The site on the phenylacetate-CoA oxygenase subunit PaaJ from an Acidimicrobiaceae bacterium poses a problem of mixed chemistry. Acidic and basic side chains lie among nonpolar ones across helices, strands and loops, so a binder has to cover greasy surface without leaving buried charges unpaired. The starting design is a 91-residue minibinder. Every structure and binding outcome here is computed rather than measured.

Target sequence: MTSNNSTSIQDIHTAINTVNDPEYPGISIVDLGLLENIEINTADEVLVELIPTFSGCPALGVIAQDIEEVVRGVPGVKKVDVQWLNTPVWTVDRITAKAKEDLAENFTVAVQINERVECPRCKSMTDKKSHFGPSRCRSIHLCRNCREVIEVLRD

Starting binder sequence: GEPAVLVEVNKGGKPERRSLGENIAKTPKEADIIVKVIFMPRLKKLAINIYIPKLDELHPEIIEAKPDDSIDEIYKKVEKVVRKYVKKIQQ

Backbone model:
């Protein structure tokens, strides 16, 4: 016997989309490409499958906890399980255009698609200064022109 | 004189910039020390990148922060961290 108040994948996705990466406040983990799959069984038990960023971002526990909390709040959900997958491997092309724009505008963050990284503010060439920024999944560049300190997301 | 220190803090949304101390820097080109800060309240941290152009040195720092710290409290904490780098370039 199915519930008259069936759990909606769309409502779950909307809830998950409100979860921000704790290292980039205001940018959804969905827009950063961490959400891989949502499954709902006939008992209204939800499985959320995530992929970690390139270098095992230190925020993963916080993200999983926040996703569990928001999904549990969706009407009809009886149980939530959040799992981190080993495959597929996260790549920068999973980042949405909206997130790339927000990263550039609000965080001075560039997304490295190839060897060349342009300053998100003045579009001039940048120089890599560090392989290890404040976290393991980032590097730091400097703009040759405007001297902006630029964080670079990479895979 | 005292080094010009430019600090940019991101709390989500539009970042804020302030010049610390008496010598004002409005752009990174004018600064003796450039500081980029991301407030990560869910991690209870500030991620700080400090660049010193004259020395070509980048210094990452991670410090504790309260989730409810105001922008002014964040700048206070950043100023404490930056002080050792101000001393470094004055010697």
């Amino acid at each position: 016997m199915t519930s008259n108040n069936s759990t909606s994948i769309q409502d779950i996705h909307t809830a998950i989309n409100t979860v921000n990466d704790p290292e980039y406040p205001g940018i959804s983990i969905v827009d950063l490409g961490l959400l891989e799959n949502i499954e709902i069984n006939t008992a209204d038990e939800v499985l959320v499958e995530l992929i970690p960023t390139f270098s095992g971002c230190p925020a993963l526990g916080v993200i999983a906890q926040d996703i569990e909390e928001v999904v549990r709040g969706v009407p009809g959900v009886k149980k939530v399980d959040v799992q981190w997958l080993n495959t597929p491997v996260w790549t920068v092309d999973r980042i949405t255009a909206k997130a790339k724009e927000d990263l550039a505008e609000n965080f001075t963050v560039a997304v490295q698609i190839n060897e060349r990284v342009e300053c998100p503010r003045c579009k001039s060439m940048t120089d890599k200064k560090s392989h290890f920024g404040p976290s393991r999944c980032r590097s730091i560049h400097l703009c040759r022109n405007c001297r902006e300190v630029i964080e670079v997301l990479r895979d | 004189g005292e080094p010009a220190v430019l600090v940019e803090v991101n709390k989500g949304g539009k970042p804020e910039r302030r010049s610390l101390g008496e010598n004002i820097a409005k752009t990174p080109k004018e600064a003796d020390i450039i500081v980029k800060v991301i407030f990560m309240p869910r991690l209870k941290k500030l991620a700080i990148n400090i660049y010193i152009p004259k020395l070509d040195e980048l210094h990452p720092e991670i410090i504790e922060a309260k989730p409810d710290d105001s922008i002014d409290e964040i700048y206070k904490k950043v100023e404490k961290v930056v002080r050792k780098y101000v001393k470094k370039i004055q010697q």

Each candidate is made from the incumbent, the best design so far, and compared with it. Residues belong to the binder unless marked as the target's.

## Candidate 1: K29R and L58R

The K29R, L58R variant is assessed first, and its predicted binding is on par with the incumbent's. In its loop, R29 keeps the hydrogen bond to the backbone of target N145, adds one to that side chain, and trades target C146 for R147. On strand 5, R58 gives up leucine's packing against target I140 and only grazes target F132. Gain and loss may cancel. Neither replacement is kept.

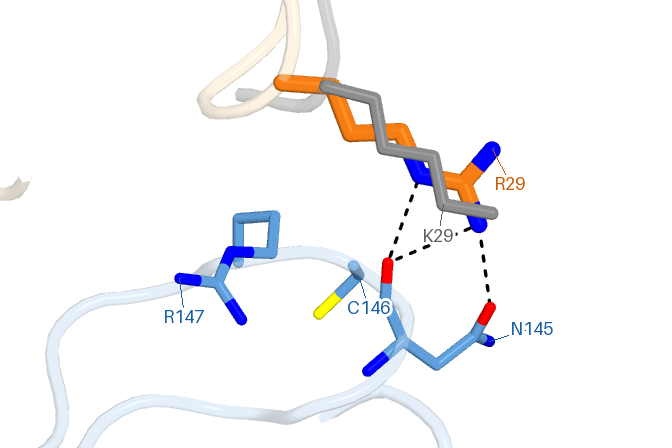
K29R, with the old side chain in gray, the new one in orange, and target N145, C146 and R147 in blue. Each close-up shows one of several predicted models, with close polar atoms joined by dashes; the text counts only contacts that most of the models share.

## Candidate 2: E8N and P15Q

Against the incumbent, the E8N, P15Q variant ties on predicted affinity. Position 8, on strand 1, loses its salt bridge to target R121 but escapes the like charge of target E148. Loop residue 15 exchanges packing against target N106 for hydrogen bonds to target T108 and R121, which may compensate. The starting design stays.

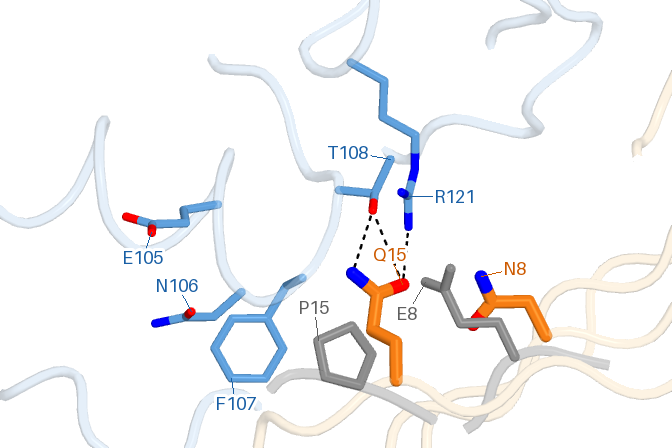
P15Q and E8N beside target N106, T108 and R121.

## Candidate 3: N10W and L58Y

N10W with L58Y is predicted to strengthen binding. On strand 1, W10 preserves the hydrogen bond to the backbone of target N106 and the contact with target F107, and reaches target P25. Y58 still covers target I140 and extends to target S130 and G133, while N49 gains a hydrogen bond to target E151. Broader coverage plausibly helps, though neither ring can be credited alone. Both pass into the new incumbent.

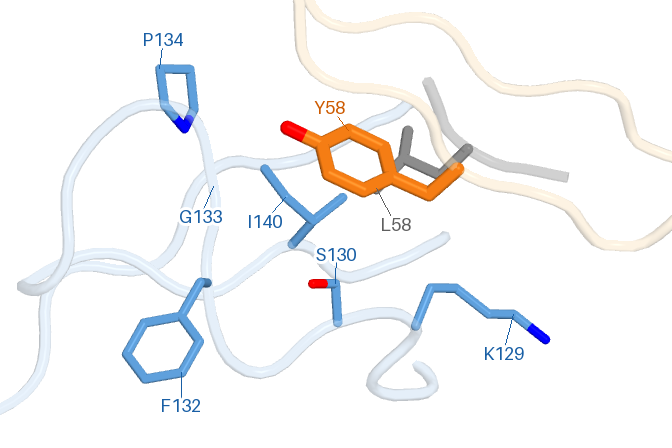
L58Y among target S130, G133 and I140.

## Candidate 4: E8G and D56I

E8G and D56I leave the modelled hold on the target far looser than the incumbent's. Glycine removes the salt bridge to target R121, and isoleucine, on strand 5, removes the one to target K129. Losing these charge pairs is a likely cause, and glycine may also destabilize its strand. Both are discarded.

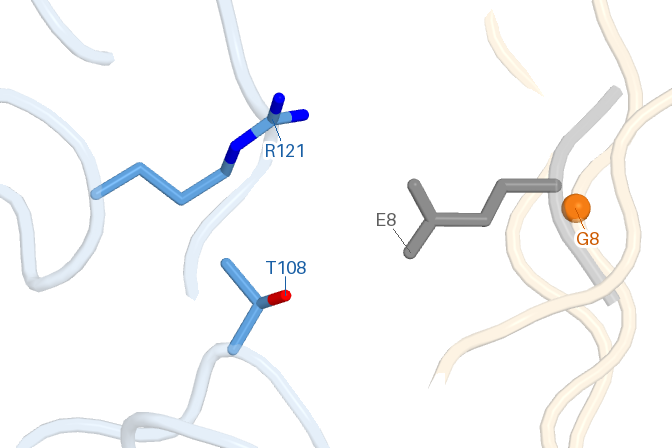
E8G near target T108 and R121.

## Candidate 5: P28V and Y51F

Next comes the P28V, Y51F variant, whose computed binding is much weaker than the incumbent's. Loop residue 28 keeps target R147 but loses target E148. On strand 4, F51 meets target K129 and L142 as tyrosine does. These modest changes hardly explain so large a drop, although proline's rigidity or the tyrosine hydroxyl may matter. The incumbent stands.

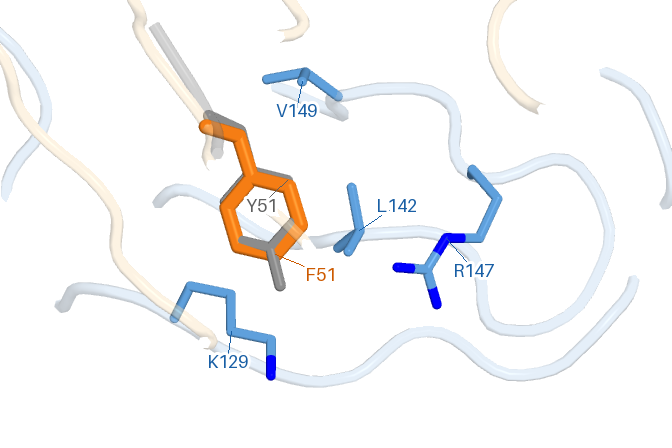
Y51F with target K129, L142 and V149.

## Candidate 6: R17F and D56A

The R17F, D56A variant loses heavily to the incumbent on predicted affinity. In the incumbent, R17 on strand 2 pairs with target E148, and D56 with target K129. Neither new side chain can form a salt bridge, which may account for the loss, but the modelled complex is too uncertain to supply new contacts. The pair is dropped.

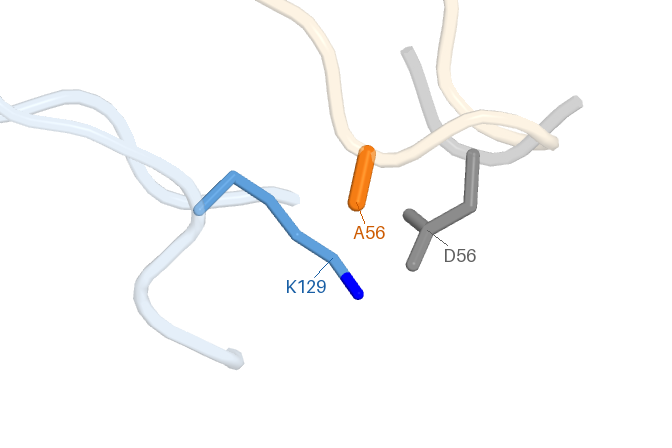
D56A beside target K129.

## Candidate 7: P15L and Y58F

P15L with Y58F is predicted to weaken binding greatly and is not kept. L15, like proline, only brushes target N106 and R121. Without its hydroxyl, the ring at 58 retains target I140 but leaves target S130 and G133 for K129 and L142. A polar tip may suit that target loop, though a cost from removing proline cannot be excluded.

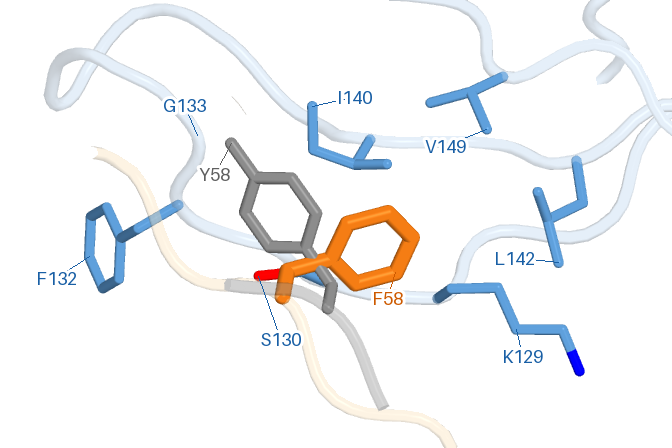
Y58F among target K129, S130, G133, I140 and L142.

## Candidate 8: E8W and I34W

E8W and I34W leave the predicted grip much looser, so the incumbent remains. The replacements remove the acid paired with target R121 and the compact strand 3 side chain lying against target R147 and V149. The indole rings may be too bulky here, but no reliable binding geometry emerges to show it.

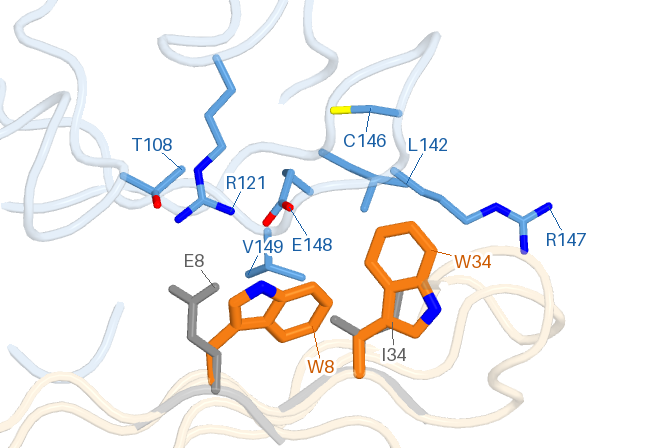
I34W and E8W laid onto the earlier design's pose, near target R121, R147, E148 and V149.

## Candidate 9: P28Y and P60T

For the P28Y, P60T variant, predicted binding is far weaker than the incumbent's. P28 rests against target R147 and E148, whereas P60, on strand 5, only skims target G133 and P134. The variant cannot be placed with confidence, so lost backbone rigidity is only a possible explanation. Both prolines stay.

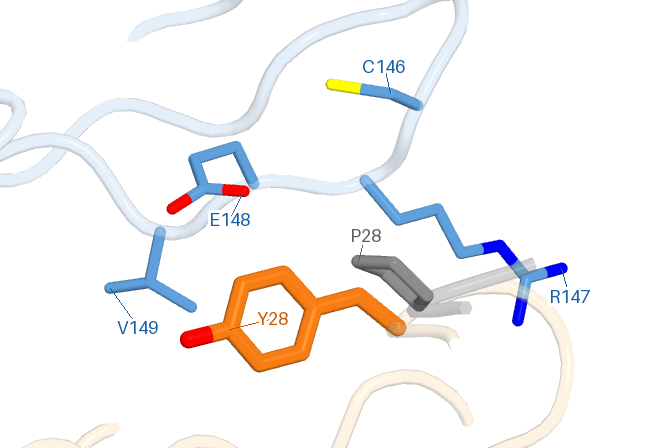
P28Y beside target R147 and E148.

## Candidate 10: E8K and D56E

Against the incumbent, the E8K, D56E variant loses by a wide margin on computed affinity. E56 preserves the salt bridge to target K129. K8 hydrogen-bonds to target T108 but no longer pairs with target R121. Charge reversal near that arginine seems the likelier cause, though the longer acid at 56 is not tested alone. Neither is adopted.

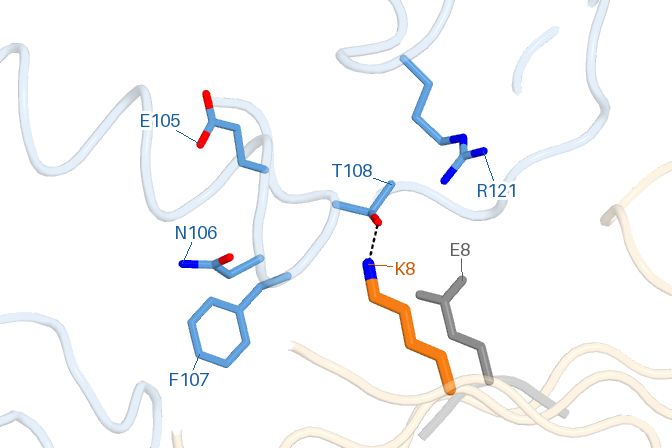
E8K near target T108 and R121.

## Candidate 11: N49W and Y58M

N49W with Y58M is predicted to weaken binding sharply. On strand 4, W49 spreads over target G133, P134 and I140 but forfeits the hydrogen bond to target E151. M58 touches target K129, I140 and V149 while leaving target S130 and G133. The added nonpolar contact apparently cannot make up for what asparagine and tyrosine supply, and both remain.

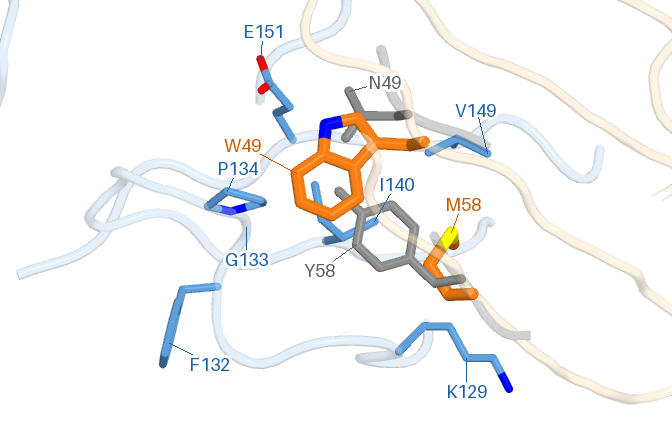
N49W and Y58M with target G133, P134, I140 and E151.

## Candidate 12: L43F and D56Y

L43F and D56Y leave the computed hold far looser and are set aside. In the incumbent, loop residue L43 nestles against target P22, A59 and V62, and D56 pairs with target K129. Crowding at 43 or the lost charge at 56 could be responsible, but the variant's placement is too doubtful to tell.

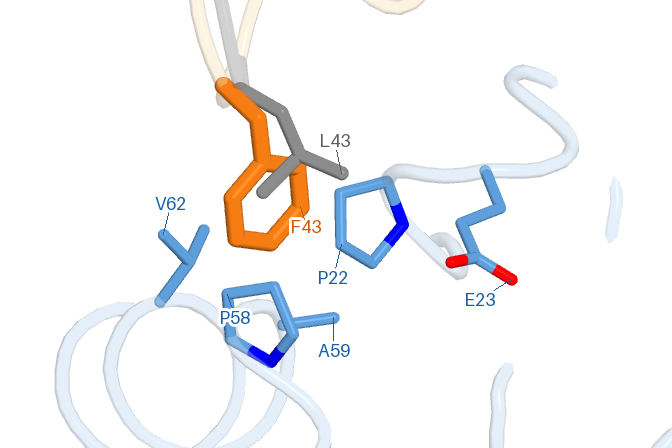
L43F laid onto the earlier design's pose, near target P22, A59 and V62.

## Candidate 13: R17F and L43I

The R17F, L43I variant is assessed here, and its predicted binding is weaker than the incumbent's. I43 keeps leucine's partners, target P22, A59 and V62. F17 loses the salt bridge to target E148 and scarcely reaches target R121. This suggests that arginine's pairing is worth its nearness to a like charge, although the changed branching at 43 may contribute. Nothing is carried forward.

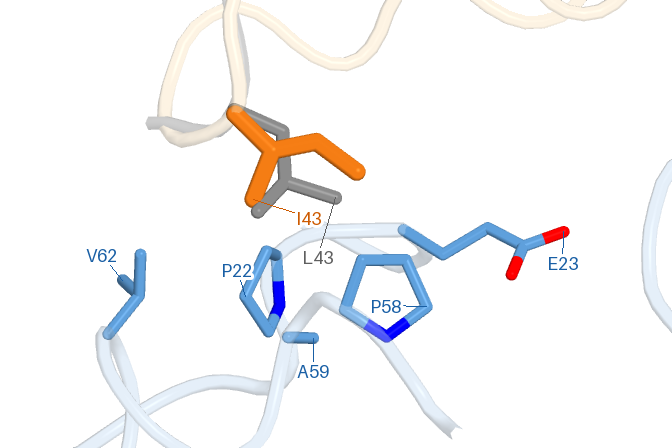
L43I among target P22, A59 and V62.

## Candidate 14: A47I and N49V

The A47I, N49V variant falls far behind the incumbent on predicted affinity. Both strand 4 positions still touch target P134, and V49 adds target I140, but the hydrogen bond to target E151 disappears. As with N49W, a nonpolar group near that acid may be unfavorable, and so may extra bulk at 47. The incumbent is unchanged.

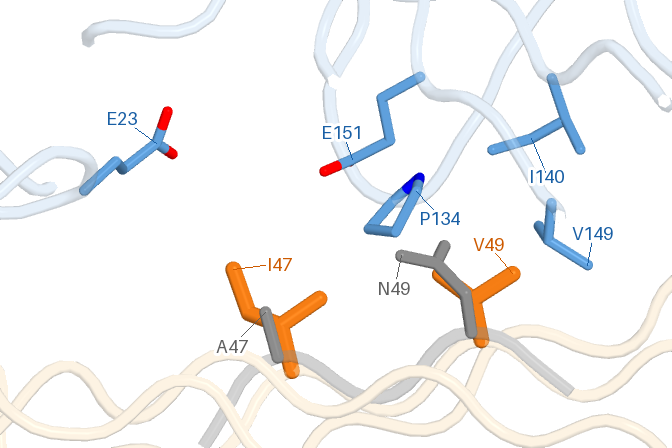
N49V and A47I beside target P134, I140 and E151.

## Candidate 15: P28E and P53I

P28E with P53I is predicted to weaken binding and is dropped. Both loop positions keep contact with target R147. E28 gains a salt bridge to target R121, but also brings negative charge close to target E148, which proline simply rests against. Repulsion or more flexible loops may outweigh the new pairing.

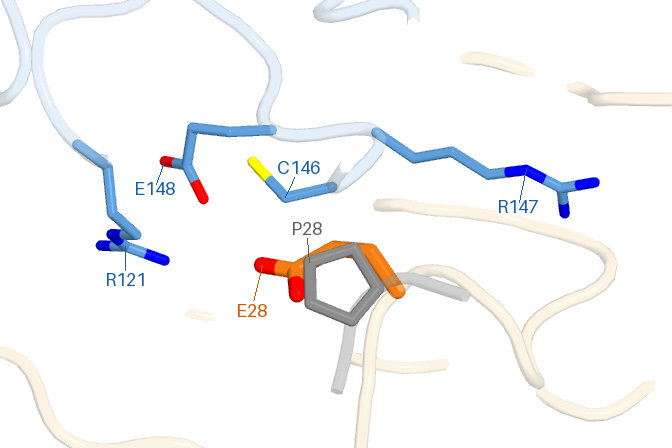
P28E with target R121, R147 and E148.

## Candidate 16: L43M and Y58V

L43M and Y58V leave the modelled hold looser than the incumbent's. M43 keeps leucine's contacts and adds target P58. V58 touches target K129 and I140 but no longer reaches target S130 and G133, a loss shared with phenylalanine and methionine that may explain the result. Neither replacement is retained.

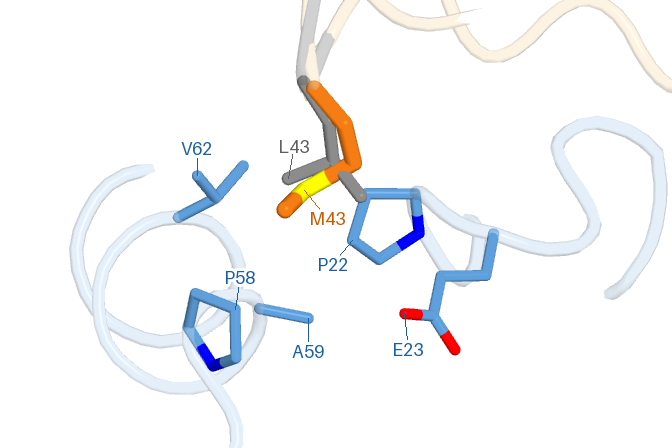
L43M among target P22, P58, A59 and V62.

## Candidate 17: I38Y and Y51H

For the I38Y, Y51H variant, computed binding is far weaker than the incumbent's. On strand 3, Y38 stays against target F107 and hydrogen-bonds to its backbone, but trades target Y24 for E151. H51 keeps target L142 and loses target K129. More polar side chains may fit these largely hydrophobic patches poorly, despite the new bond. The incumbent holds.

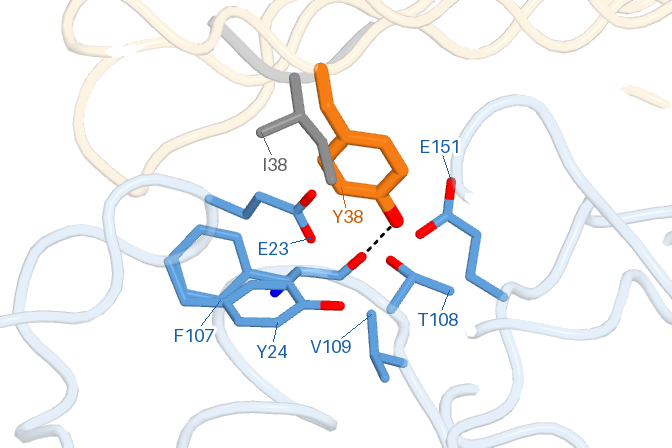
I38Y beside target Y24, F107 and E151.

## Candidate 18: W10S and D68N

Against the incumbent, the W10S, D68N variant wins on predicted affinity, and both replacements are kept. S10 gives up target P25 yet retains the hydrogen bond to the backbone of target N106 and the contact with target F107. E8 gains a hydrogen bond to target T108 and P15 settles against target N106, perhaps because serine leaves more room. Loop residue 68 has no lasting target contact before or after, though removing its charge could act at a distance. The two effects cannot be separated.

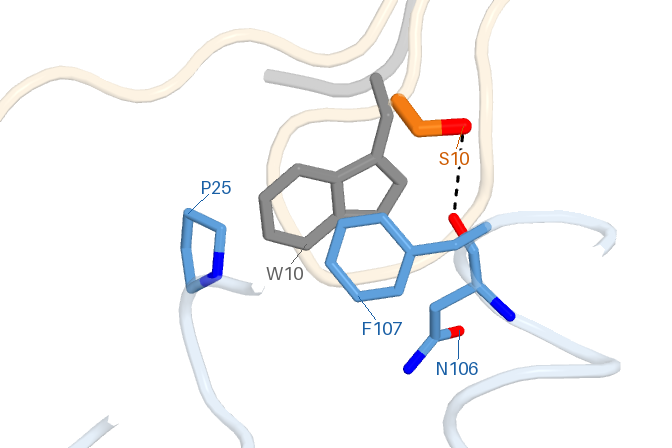
W10S near target P25, N106 and F107.

## The resulting design

Candidate 18 is the best design overall. It differs from the start by N10S, L58Y and D68N, its interface is confidently modelled, and its predicted binding is far stronger.

Final binder sequence: GEPAVLVEVSKGGKPERRSLGENIAKTPKEADIIVKVIFMPRLKKLAINIYIPKLDEYHPEIIEAKPNDSIDEIYKKVEKVVRKYVKKIQQ

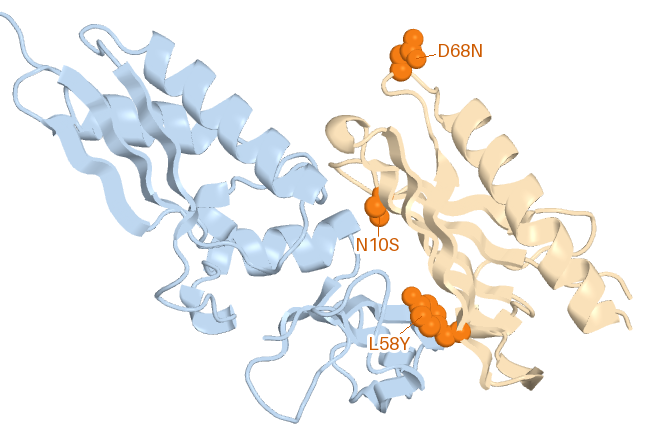
The whole final complex, with the target in pale blue, the binder in pale orange, and side chains that differ from the start as orange spheres.

## What this target wants from a binder

The predictions favor moderately sized hydrophobic side chains on the target's nonpolar patches: I34 on target V149, I38 on target Y24 and F107, and L43 on target P22, P58 and A59. They favor tyrosine at 51, against target L142 and V149, and at 58, where it alone among the residues tried spans target I140, S130 and G133. Position 10 appears to need no bulk, since serine suffices to hydrogen-bond to the backbone of target N106.

Around this packing, the favored design pairs E8 with target R121, R17 and K36 with target E148, R42 with target D66, and D56 with target K129. It also keeps proline at 28, against target R147 and E148.

The predictions argue against stripping the charge from 17 or 56, reversing it at 8, putting nonpolar residues at 49, or forcing aromatic rings into 28, 34, 38 or 43. Because replacements come in pairs, these preferences are inferences. An extra hydrogen bond or salt bridge does not by itself improve predicted binding, so each new contact has to be weighed against what it displaces.